# Designing a Minibinder Against Immunity Protein 50

The target is immunity protein 50 of a polymorphic toxin system, and the binder is an 85-residue miniprotein.

Target sequence: MTLSMEQVSKVSEAFHRFEDGLIISFEFFYLPNEPLAAQVIFHARDHRIKGNVWKKVKVIVGAVEELSAKIKGNQFNSICSGVRILKFDDVWCVEIDGNYDMDADPTSLAQIREDGELYIIGRQIKILEIED

Starting binder: ELPVNIRAKKKGEKKRVKVYVQPDEDSLPDVLSVDIADGEEIYVELKNEDGSKVSALISYDDGEVKAEVKYEDDDDDVEKTVSLQ

Modelled complex:
Amino acid sequence: MTLSMEQVSKVSEAFHRFEDGLIISFEFFYLPNEPLAAQVIFHARDHRIKGNVWKKVKVIVGAVEELSAKIKGNQFNSICSGVRILKFDDVWCVEIDGNYDMDADPTSLAQIREDGELYIIGRQIKILEIED
Amino acid sequence: ELPVNIRAKKKGEKKRVKVYVQPDEDSLPDVLSVDIADGEEIYVELKNEDGSKVSALISYDDGEVKAEVKYEDDDDDVEKTVSLQ
Repeated sequence: MTLSMEQVSKVSEAFHRFEDGLIISFEFFYLPNEPLAAQVIFHARDHRIKGNVWKKVKVIVGAVEELSAKIKGNQFNSICSGVRILKFDDVWCVEIDGNYDMDADPTSLAQIREDGELYIIGRQIKILEIED
Repeated sequence: ELPVNIRAKKKGEKKRVKVYVQPDEDSLPDVLSVDIADGEEIYVELKNEDGSKVSALISYDDGEVKAEVKYEDDDDDVEKTVSLQ
């Protein structure tokens, strides 16, 4: 179920970290007898394909330990600084459009908690490219 | 009415400003991007394959980022000003 860092990096590179894409949905689920799960759907350009081809990509985080979403009703859904999918020890972090310097990634969960507004921390990650 | 979104993120001592423009809801948004320092004013434009043009005069002054955005095609000439603190 969970992906390797190499597999995650390949998808992230293919979509340029979903930069200039759109956030379609952000959902979390309390299912019976299962750990908390969350998912985000992005609509972004697939840079592996010649031309301006957009795809939807679903990122699923399982065994979620923490998530945060500070969203204002008039906030735009465009992804300006991209999505960072990072691994710290045994946990994954999906950090979306954070207020970090664009030339740097956060180096710890503490930095993400301090400076991020929209992120998911969990032990499992799955990425699905949607063909519709 | 011209759908325009403006975003800005820190990039060293400058800001990277992006203006997202979607003149047709069935089209993918156009993106205008500049790296701008405090006190600067930068003109940027994008000409699409269909002959349409999106342009912006982007300024950064005293913490405010402003963009005067223009969209032109054969039928339309539309403007909108957006800002971000």

The site on the target consists mostly of loops: Glu19 to Gly21, Asn52, Phe76 to Ser81, and Asp97 to Asp103. Leu22 and Trp54 contribute from strands. It mixes acidic groups with hydrophobic patches, and the binder meets it mainly with its first two strands.

All structures and binding effects described here are computed, with none measured in the laboratory. Each variant is compared with the reference, the best design so far, and mutations always refer to the binder.

## 1. Position 64

What does p.Glu64Ile do in the binder's sixth strand?

Result: It is predicted to be neutral, and the reference stays. Neither glutamate nor isoleucine keeps in contact with the target, so exchanging a charge for a hydrophobic group here leaves the interface little to respond to.

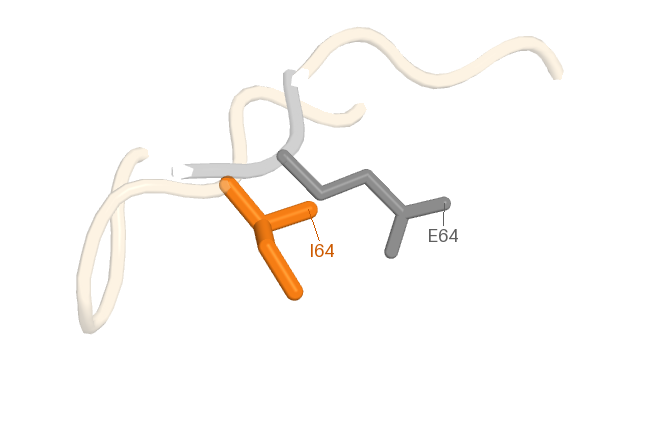
In p.Glu64Ile, the old side chain is gray and the new one orange; target residues, blue in these close-ups, are too distant to appear. Dashes in these pictures mark polar contacts in a single prediction; the discussion ignores those that don't recur across predictions.

## 2. Position 10

How does the first strand respond to the charge reversal p.Lys10Glu?

Result: Predicted affinity is essentially unchanged, and the mutation is not kept. Both residues rest against target Asp101 and form a backbone-to-backbone hydrogen bond with target Met102. That bond needs no particular charge, which probably explains the tolerance. Binder Leu28 also picks up a contact with target His43, without evident benefit.

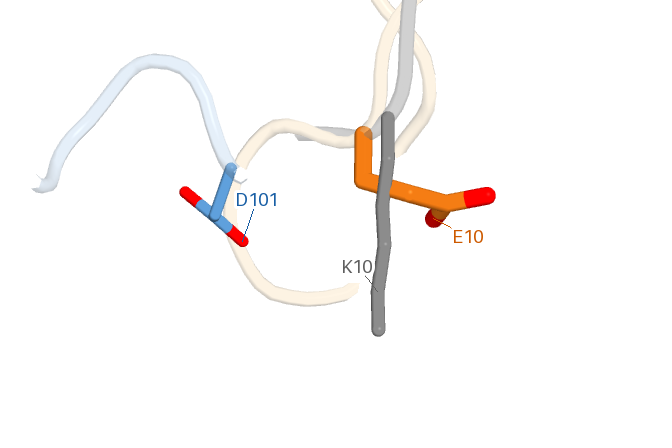
The p.Lys10Glu mutation is shown beside target Asp101.

## 3. Position 16

What follows from p.Arg16Tyr in the second strand?

Result: Predicted affinity is lower, so arginine stays. Tyrosine keeps the contact with target Met102 and adds a hydrogen bond to target Glu19. However, binder Lys9 loses its hydrogen bond to target Asn99, and binder Lys11 its salt bridge to target Asp103. These losses, and the removal of a positive charge near an acidic surface, may outweigh the new bond.

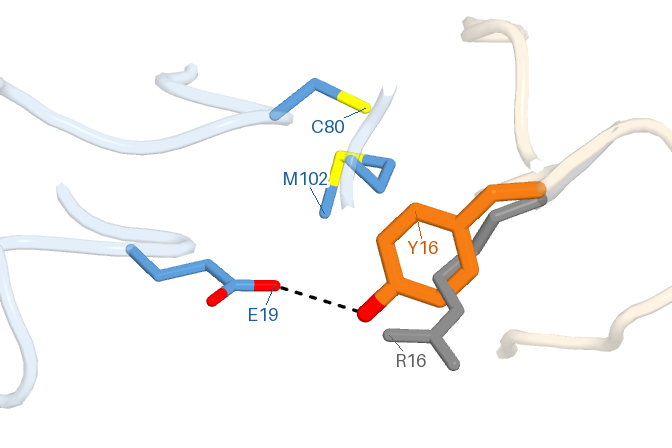
Target Glu19, Cys80 and Met102 are drawn with p.Arg16Tyr.

## 4. Position 9

How does p.Lys9Phe, in the first strand, affect the complex?

Result: It is expected to reduce affinity and is discarded. Lysine lies along target Cys80, Ser81 and Met102, forms a salt bridge and a hydrogen bond with target Asp97, and also hydrogen-bonds to target Asn99. Phenylalanine retains much of the packing but none of these polar interactions. The position appears to need a charged tip as well as a hydrocarbon stem.

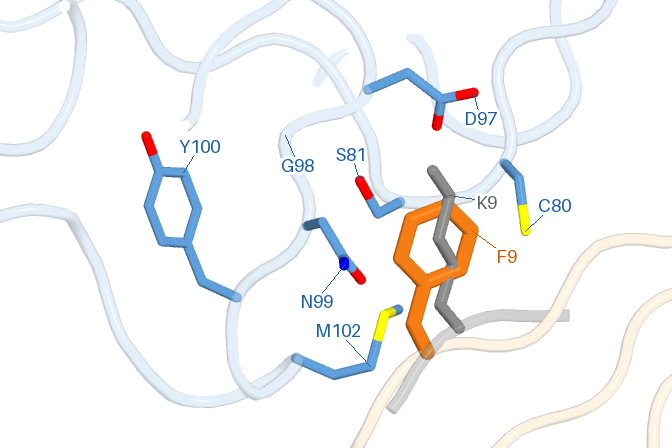
The p.Lys9Phe mutation appears with target Cys80, Ser81, Asp97, Asn99 and Met102.

## 5. Positions 20, 28 and 38

What happens when p.Tyr20Trp in the second strand joins the loop mutations p.Leu28Pro and p.Asp38Lys?

Result: Predicted affinity is higher, and this variant becomes the reference. Binder Tyr20 hydrogen-bonds to target Asp20 and lies against it and Ser78. The larger tryptophan bonds to the backbone of that aspartate and extends the packing to target Ile79 and Cys80.

Binder Pro28 meets target Trp54 as leucine does, while residue 38 has no persistent target contact in either form. Binder Asn5 gains a hydrogen bond to target Ser78, and binder Lys10 leaves target Asp101. The broader ring is a plausible contributor, but this variant cannot separate the mutations.

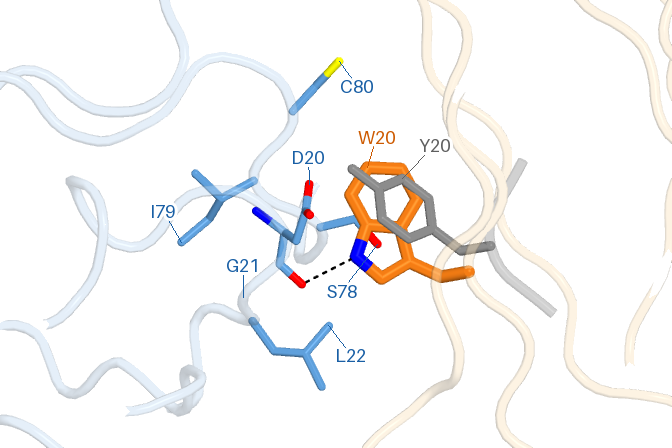
The p.Tyr20Trp mutation is shown with target Asp20, Ser78, Ile79 and Cys80.

## 6. Position 10

What is the effect of p.Lys10Pro?

Result: The mutation is predicted to be deleterious, and lysine is retained. Proline preserves the backbone bond with target Met102 and adds contacts with target Tyr100 and Asp101, but neighboring binder Lys9 loses its bond to target Asn99. Since glutamate is tolerated here, the likelier problem is proline's constrained backbone, which suits a strand poorly.

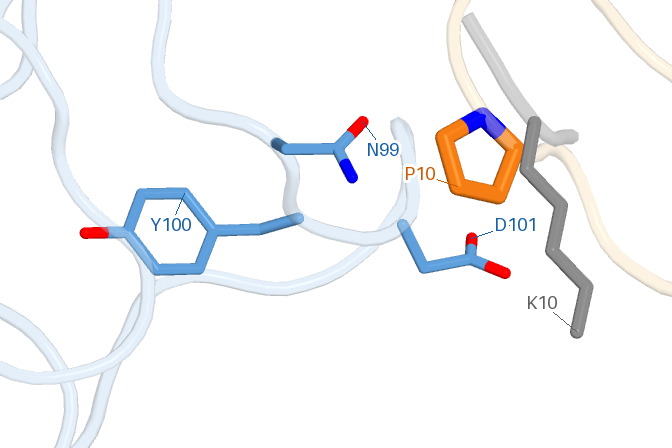
Target Asn99, Tyr100 and Asp101 accompany p.Lys10Pro.

## 7. Position 7

How does the first strand fare with p.Arg7Val?

Result: Predicted affinity is much lower, and the reference stands. Arginine hydrogen-bonds to the backbone of target Ser78, forms a salt bridge with target Asp97 and touches target Cys80. Valine keeps only the last of these. Binder Lys9 also loses contacts with target Ser81, Asp97 and Gly98. A short, nonpolar side chain apparently leaves polar partners unsatisfied and unsettles its neighbor.

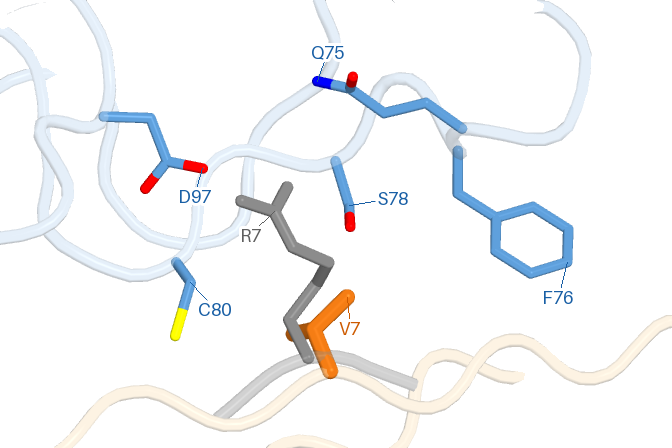
The p.Arg7Val mutation is drawn with target Phe76, Ser78, Cys80 and Asp97.

## 8. Position 28

What does p.Pro28Leu, a return to the starting residue, do in this loop?

Result: It is expected to reduce affinity, so proline stays. Both residues sit against target Trp54, and the leucine variant even gains contacts elsewhere, including a salt bridge from binder Arg16 to target Glu19. The contacts do not explain the outcome. Proline may hold the loop in a useful shape, and this reversal suggests that it contributes to the gain in variant 5.

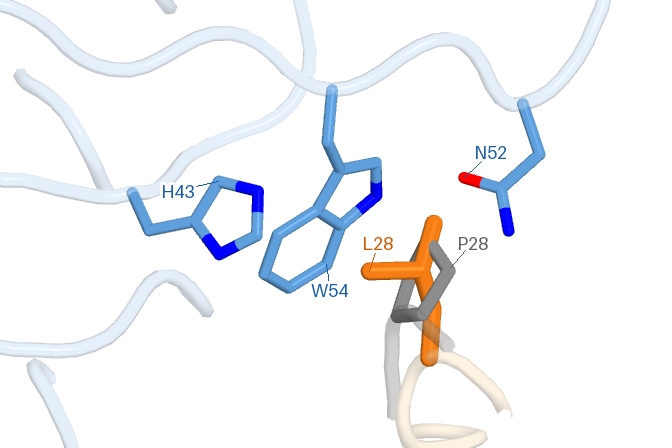
Target His43, Asn52 and Trp54 are shown around p.Pro28Leu.

## 9. Position 22

What comes of p.Gln22Phe, in the loop after the second strand?

Result: This mutation is predicted to be beneficial and is carried into a new reference. Glutamine only grazes target Leu22, whereas phenylalanine settles against it. Covering an aliphatic side chain with a nonpolar ring is the likely advantage. Binder Pro29 gives up its own contact with that leucine, and binder Arg7 gains a hydrogen bond to the backbone of target Phe76.

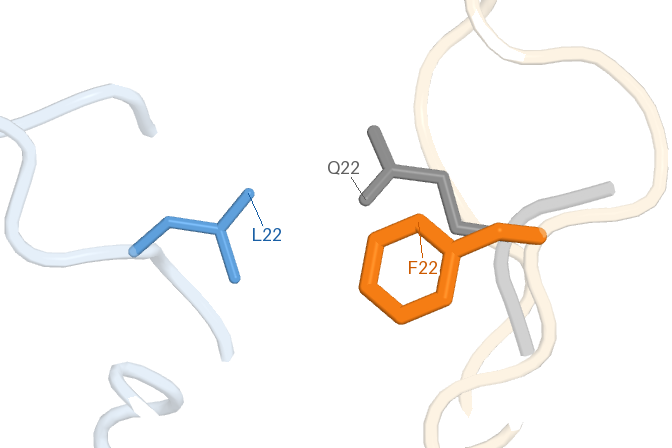
The p.Gln22Phe mutation is shown beside target Leu22.

## 10. Position 7

How does p.Arg7Lys compare with the reference?

Result: Predicted affinity is about the same, and arginine remains. Lysine reproduces the hydrogen bonds to the backbone of target Phe76 and Ser78, the contact with Cys80 and the salt bridge to Asp97. It adds packing against target Phe76, while binder Asn5 loses its bond to target Ser78. The two long, basic residues seem to do equivalent work.

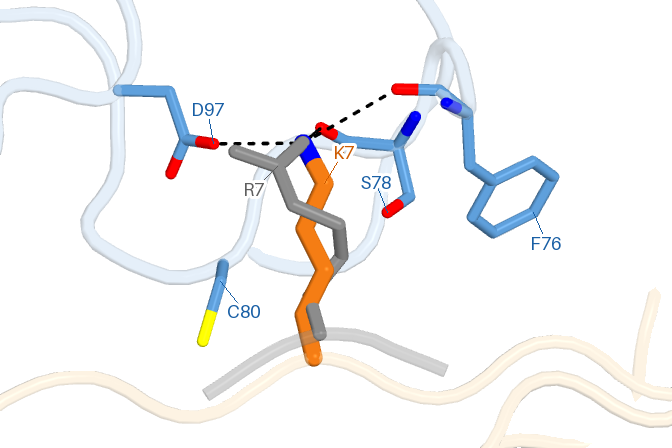
Target Phe76, Ser78, Cys80 and Asp97 surround p.Arg7Lys.

## 11. Position 9

What changes with p.Lys9Arg?

Result: The exchange is predicted to be neutral and is not adopted. Arginine preserves the salt bridge and hydrogen bond with target Asp97, along with the packing on target Cys80, Ser81 and Met102. It touches target Asn99 without hydrogen-bonding to it. Set beside phenylalanine, this suggests that pairing with Asp97 matters more than bonding to Asn99.

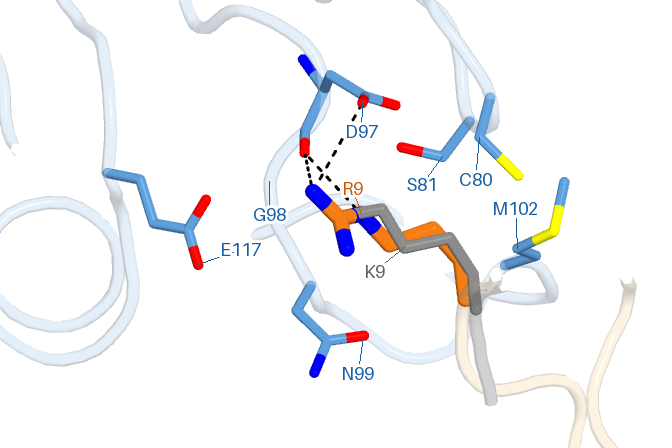
The p.Lys9Arg mutation appears with target Cys80, Ser81, Asp97, Asn99 and Met102.

## 12. Position 7

Where does p.Arg7Gln leave the design?

Result: It is expected to enhance affinity, and the variant becomes the reference. Glutamine gives up the salt bridge and the bond to target Phe76, but hydrogen-bonds to target Ser78 and Asp97 while resting against Ser78 and Cys80. Binder Lys11 gains contact with target Met102, and binder Asn5 loses its bond to target Ser78.

Positive charge is therefore dispensable here in the predictions. An amide, which can both donate and accept hydrogen bonds, may fit these partners better than a longer basic group, while supplying the polarity that valine lacks.

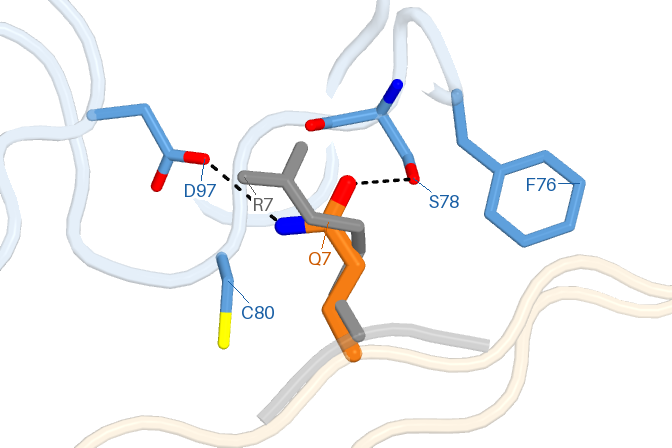
The p.Arg7Gln mutation is shown among target Phe76, Ser78, Cys80 and Asp97.

## 13. Positions 9, 29 and 30

What is the combined effect of p.Lys9Arg, p.Pro29Lys in a loop and p.Asp30Asn in the third strand?

Result: Predicted affinity is far lower, and none is kept. Binder Arg9 still pairs with target Asp97, and residue 30 has no lasting target contact before or after. Lysine at 29 largely loses proline's contact with target Trp54. Binder Trp20 also loses its bond to target Asp20 and its packing against Ile79 and Cys80.

Because p.Lys9Arg alone is neutral in an earlier reference, suspicion falls on the other two mutations or on the combination.

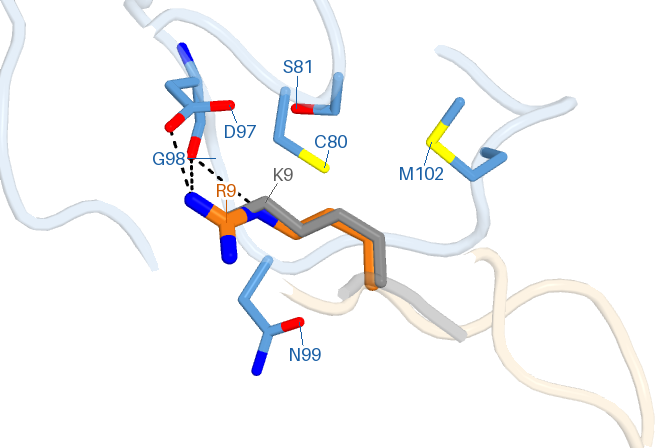
Target Cys80, Ser81, Asp97, Asn99 and Met102 are drawn with p.Lys9Arg.

## 14. Positions 12, 22 and 29

How do the loop mutations p.Gly12Lys, p.Phe22Tyr and p.Pro29Tyr act together?

Result: They are predicted to be strongly deleterious, leaving the reference in place. Binder Lys12 keeps glycine's backbone bond to target Asp101. Binder Tyr22 only brushes target Leu22, Asn77 and Ser78, while binder Tyr29 reaches both target Leu22 and Trp54. Binder Gln7 loses its bond to target Asp97.

The tyrosines may compete for space, and replacing glycine and proline may reshape the loops, but no single cause is isolated.

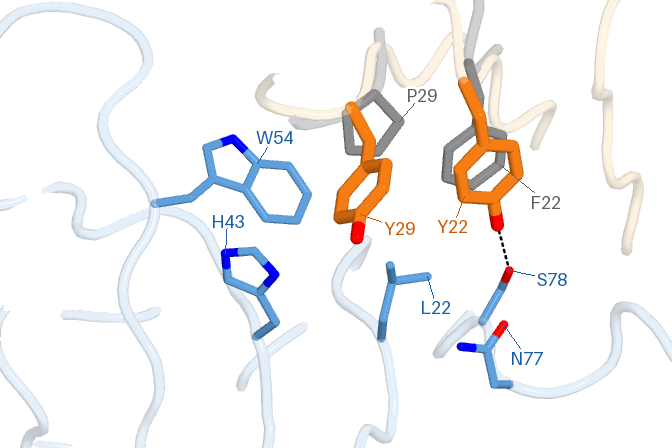
The p.Pro29Tyr and p.Phe22Tyr mutations appear with target Leu22, Trp54, Asn77 and Ser78.

## 15. Positions 5, 11 and 16

What do p.Asn5Asp, p.Lys11His and p.Arg16Gln do across the first two strands?

Result: Together they are expected to reduce affinity and are set aside. Binder Asp5 stays against target Phe76 and adds a hydrogen bond to target Ser78. Residues 11 and 16 still touch target Met102, but histidine replaces the salt bridge to target Asp103 with a hydrogen bond. Each mutation makes the binder's net charge more negative, a plausible shared cost against this acidic site.

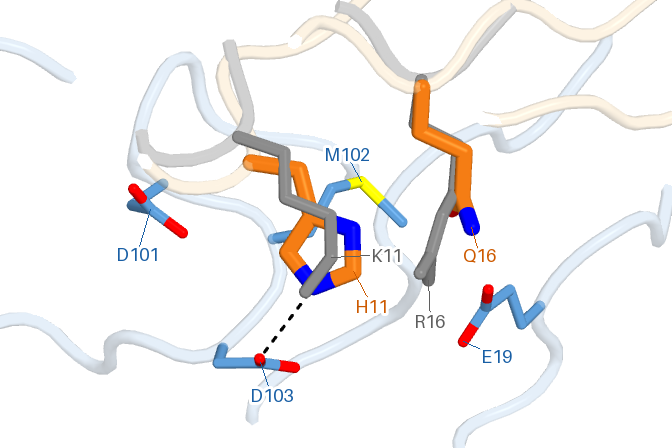
Target Glu19, Asp101, Met102 and Asp103 accompany p.Lys11His and p.Arg16Gln.

## 16. Positions 7, 10 and 16

How does the same pair of strands respond to p.Gln7Glu, p.Lys10Tyr and p.Arg16Phe?

Result: Predicted affinity is lower, so the reference holds. Binder Glu7 loses glutamine's hydrogen bonds and places a negative charge near target Asp97. Binder Tyr10 loses the backbone bond with target Met102, although binder Phe16 touches both that methionine and target Cys80. Binder Lys11 and Gly12 also release their partners, target Met102, Asp103 and Asp101. Repulsion and a loosened strand end could both contribute.

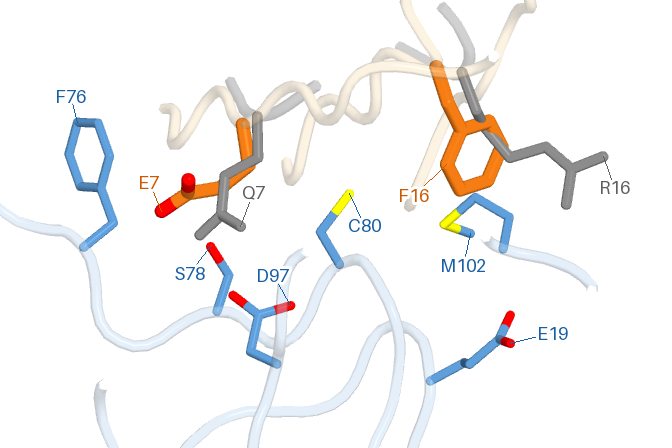
The p.Gln7Glu and p.Arg16Phe mutations are drawn with target Glu19, Ser78, Cys80, Asp97 and Met102.

## 17. Positions 9, 18 and 22

What happens with p.Lys9Arg, p.Lys18Glu in the second strand and p.Phe22Ile?

Result: Predicted affinity is much lower, and the variant is dropped. Its modelled placement is too uncertain to assign new contacts. In the reference, binder Lys18 forms salt bridges with target Glu19 and Asp20 and bonds to the backbone of target Cys80, so glutamate there would probably be repelled. Isoleucine may also cover target Leu22 less well than phenylalanine, and the effects cannot be separated.

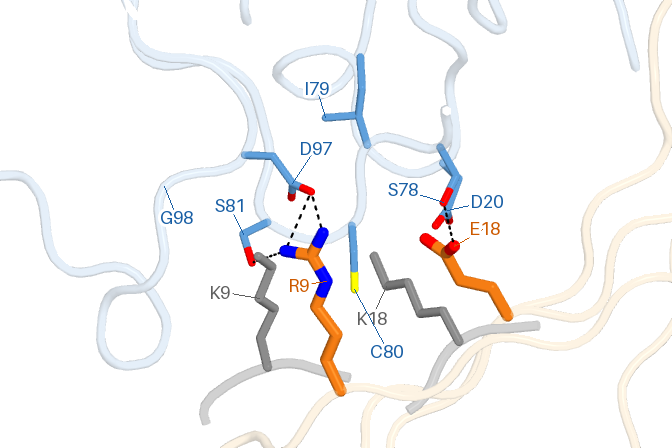
The p.Lys9Arg and p.Lys18Glu mutations are shown with target Asp20, Cys80, Ser81 and Asp97.

## The resulting design

The best design is variant 12, which carries p.Arg7Gln, p.Tyr20Trp, p.Gln22Phe, p.Leu28Pro and p.Asp38Lys. Its predicted affinity is far higher than that of the starting binder, and its interface is modelled with confidence.

Final binder: ELPVNIQAKKKGEKKRVKVWVFPDEDSPPDVLSVDIAKGEEIYVELKNEDGSKVSALISYDDGEVKAEVKYEDDDDDVEKTVSLQ

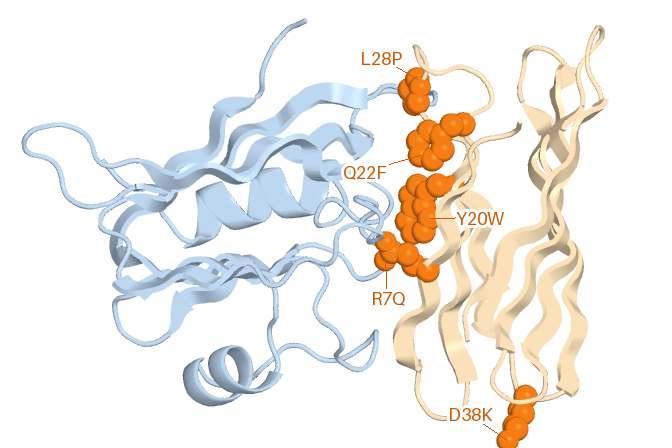
The final complex has the target in pale blue and the binder in pale orange, with side chains that differ from the start as orange spheres.

## What this target wants

The predictions favor polar side chains matched to specific partners. Binder position 7 does best with glutamine, linking target Ser78 and Asp97. Position 9 calls for lysine or arginine to pair with target Asp97. Binder Lys18 faces target Glu19 and Asp20, Lys11 faces target Asp103, and Arg16 rests on target Met102, though the evidence for these lysines comes only from combined mutations. Binder positions 10 and 12 hold target Met102 and Asp101 through backbone bonds.

Alongside these, the predictions favor rings over the hydrophobic patches: binder Phe22 on target Leu22, and binder Pro28 on target Trp54. Binder Trp20, spanning target Ser78 to Cys80, and binder Pro29 also appear useful, although neither is tested alone.

They disfavor valine at binder position 7, phenylalanine at 9, proline at 10 and tyrosine at 16. Acidic residues at 7 or 18 are probably also best avoided. An added contact is not enough in itself, since several variants gain one and still have lower predicted affinity.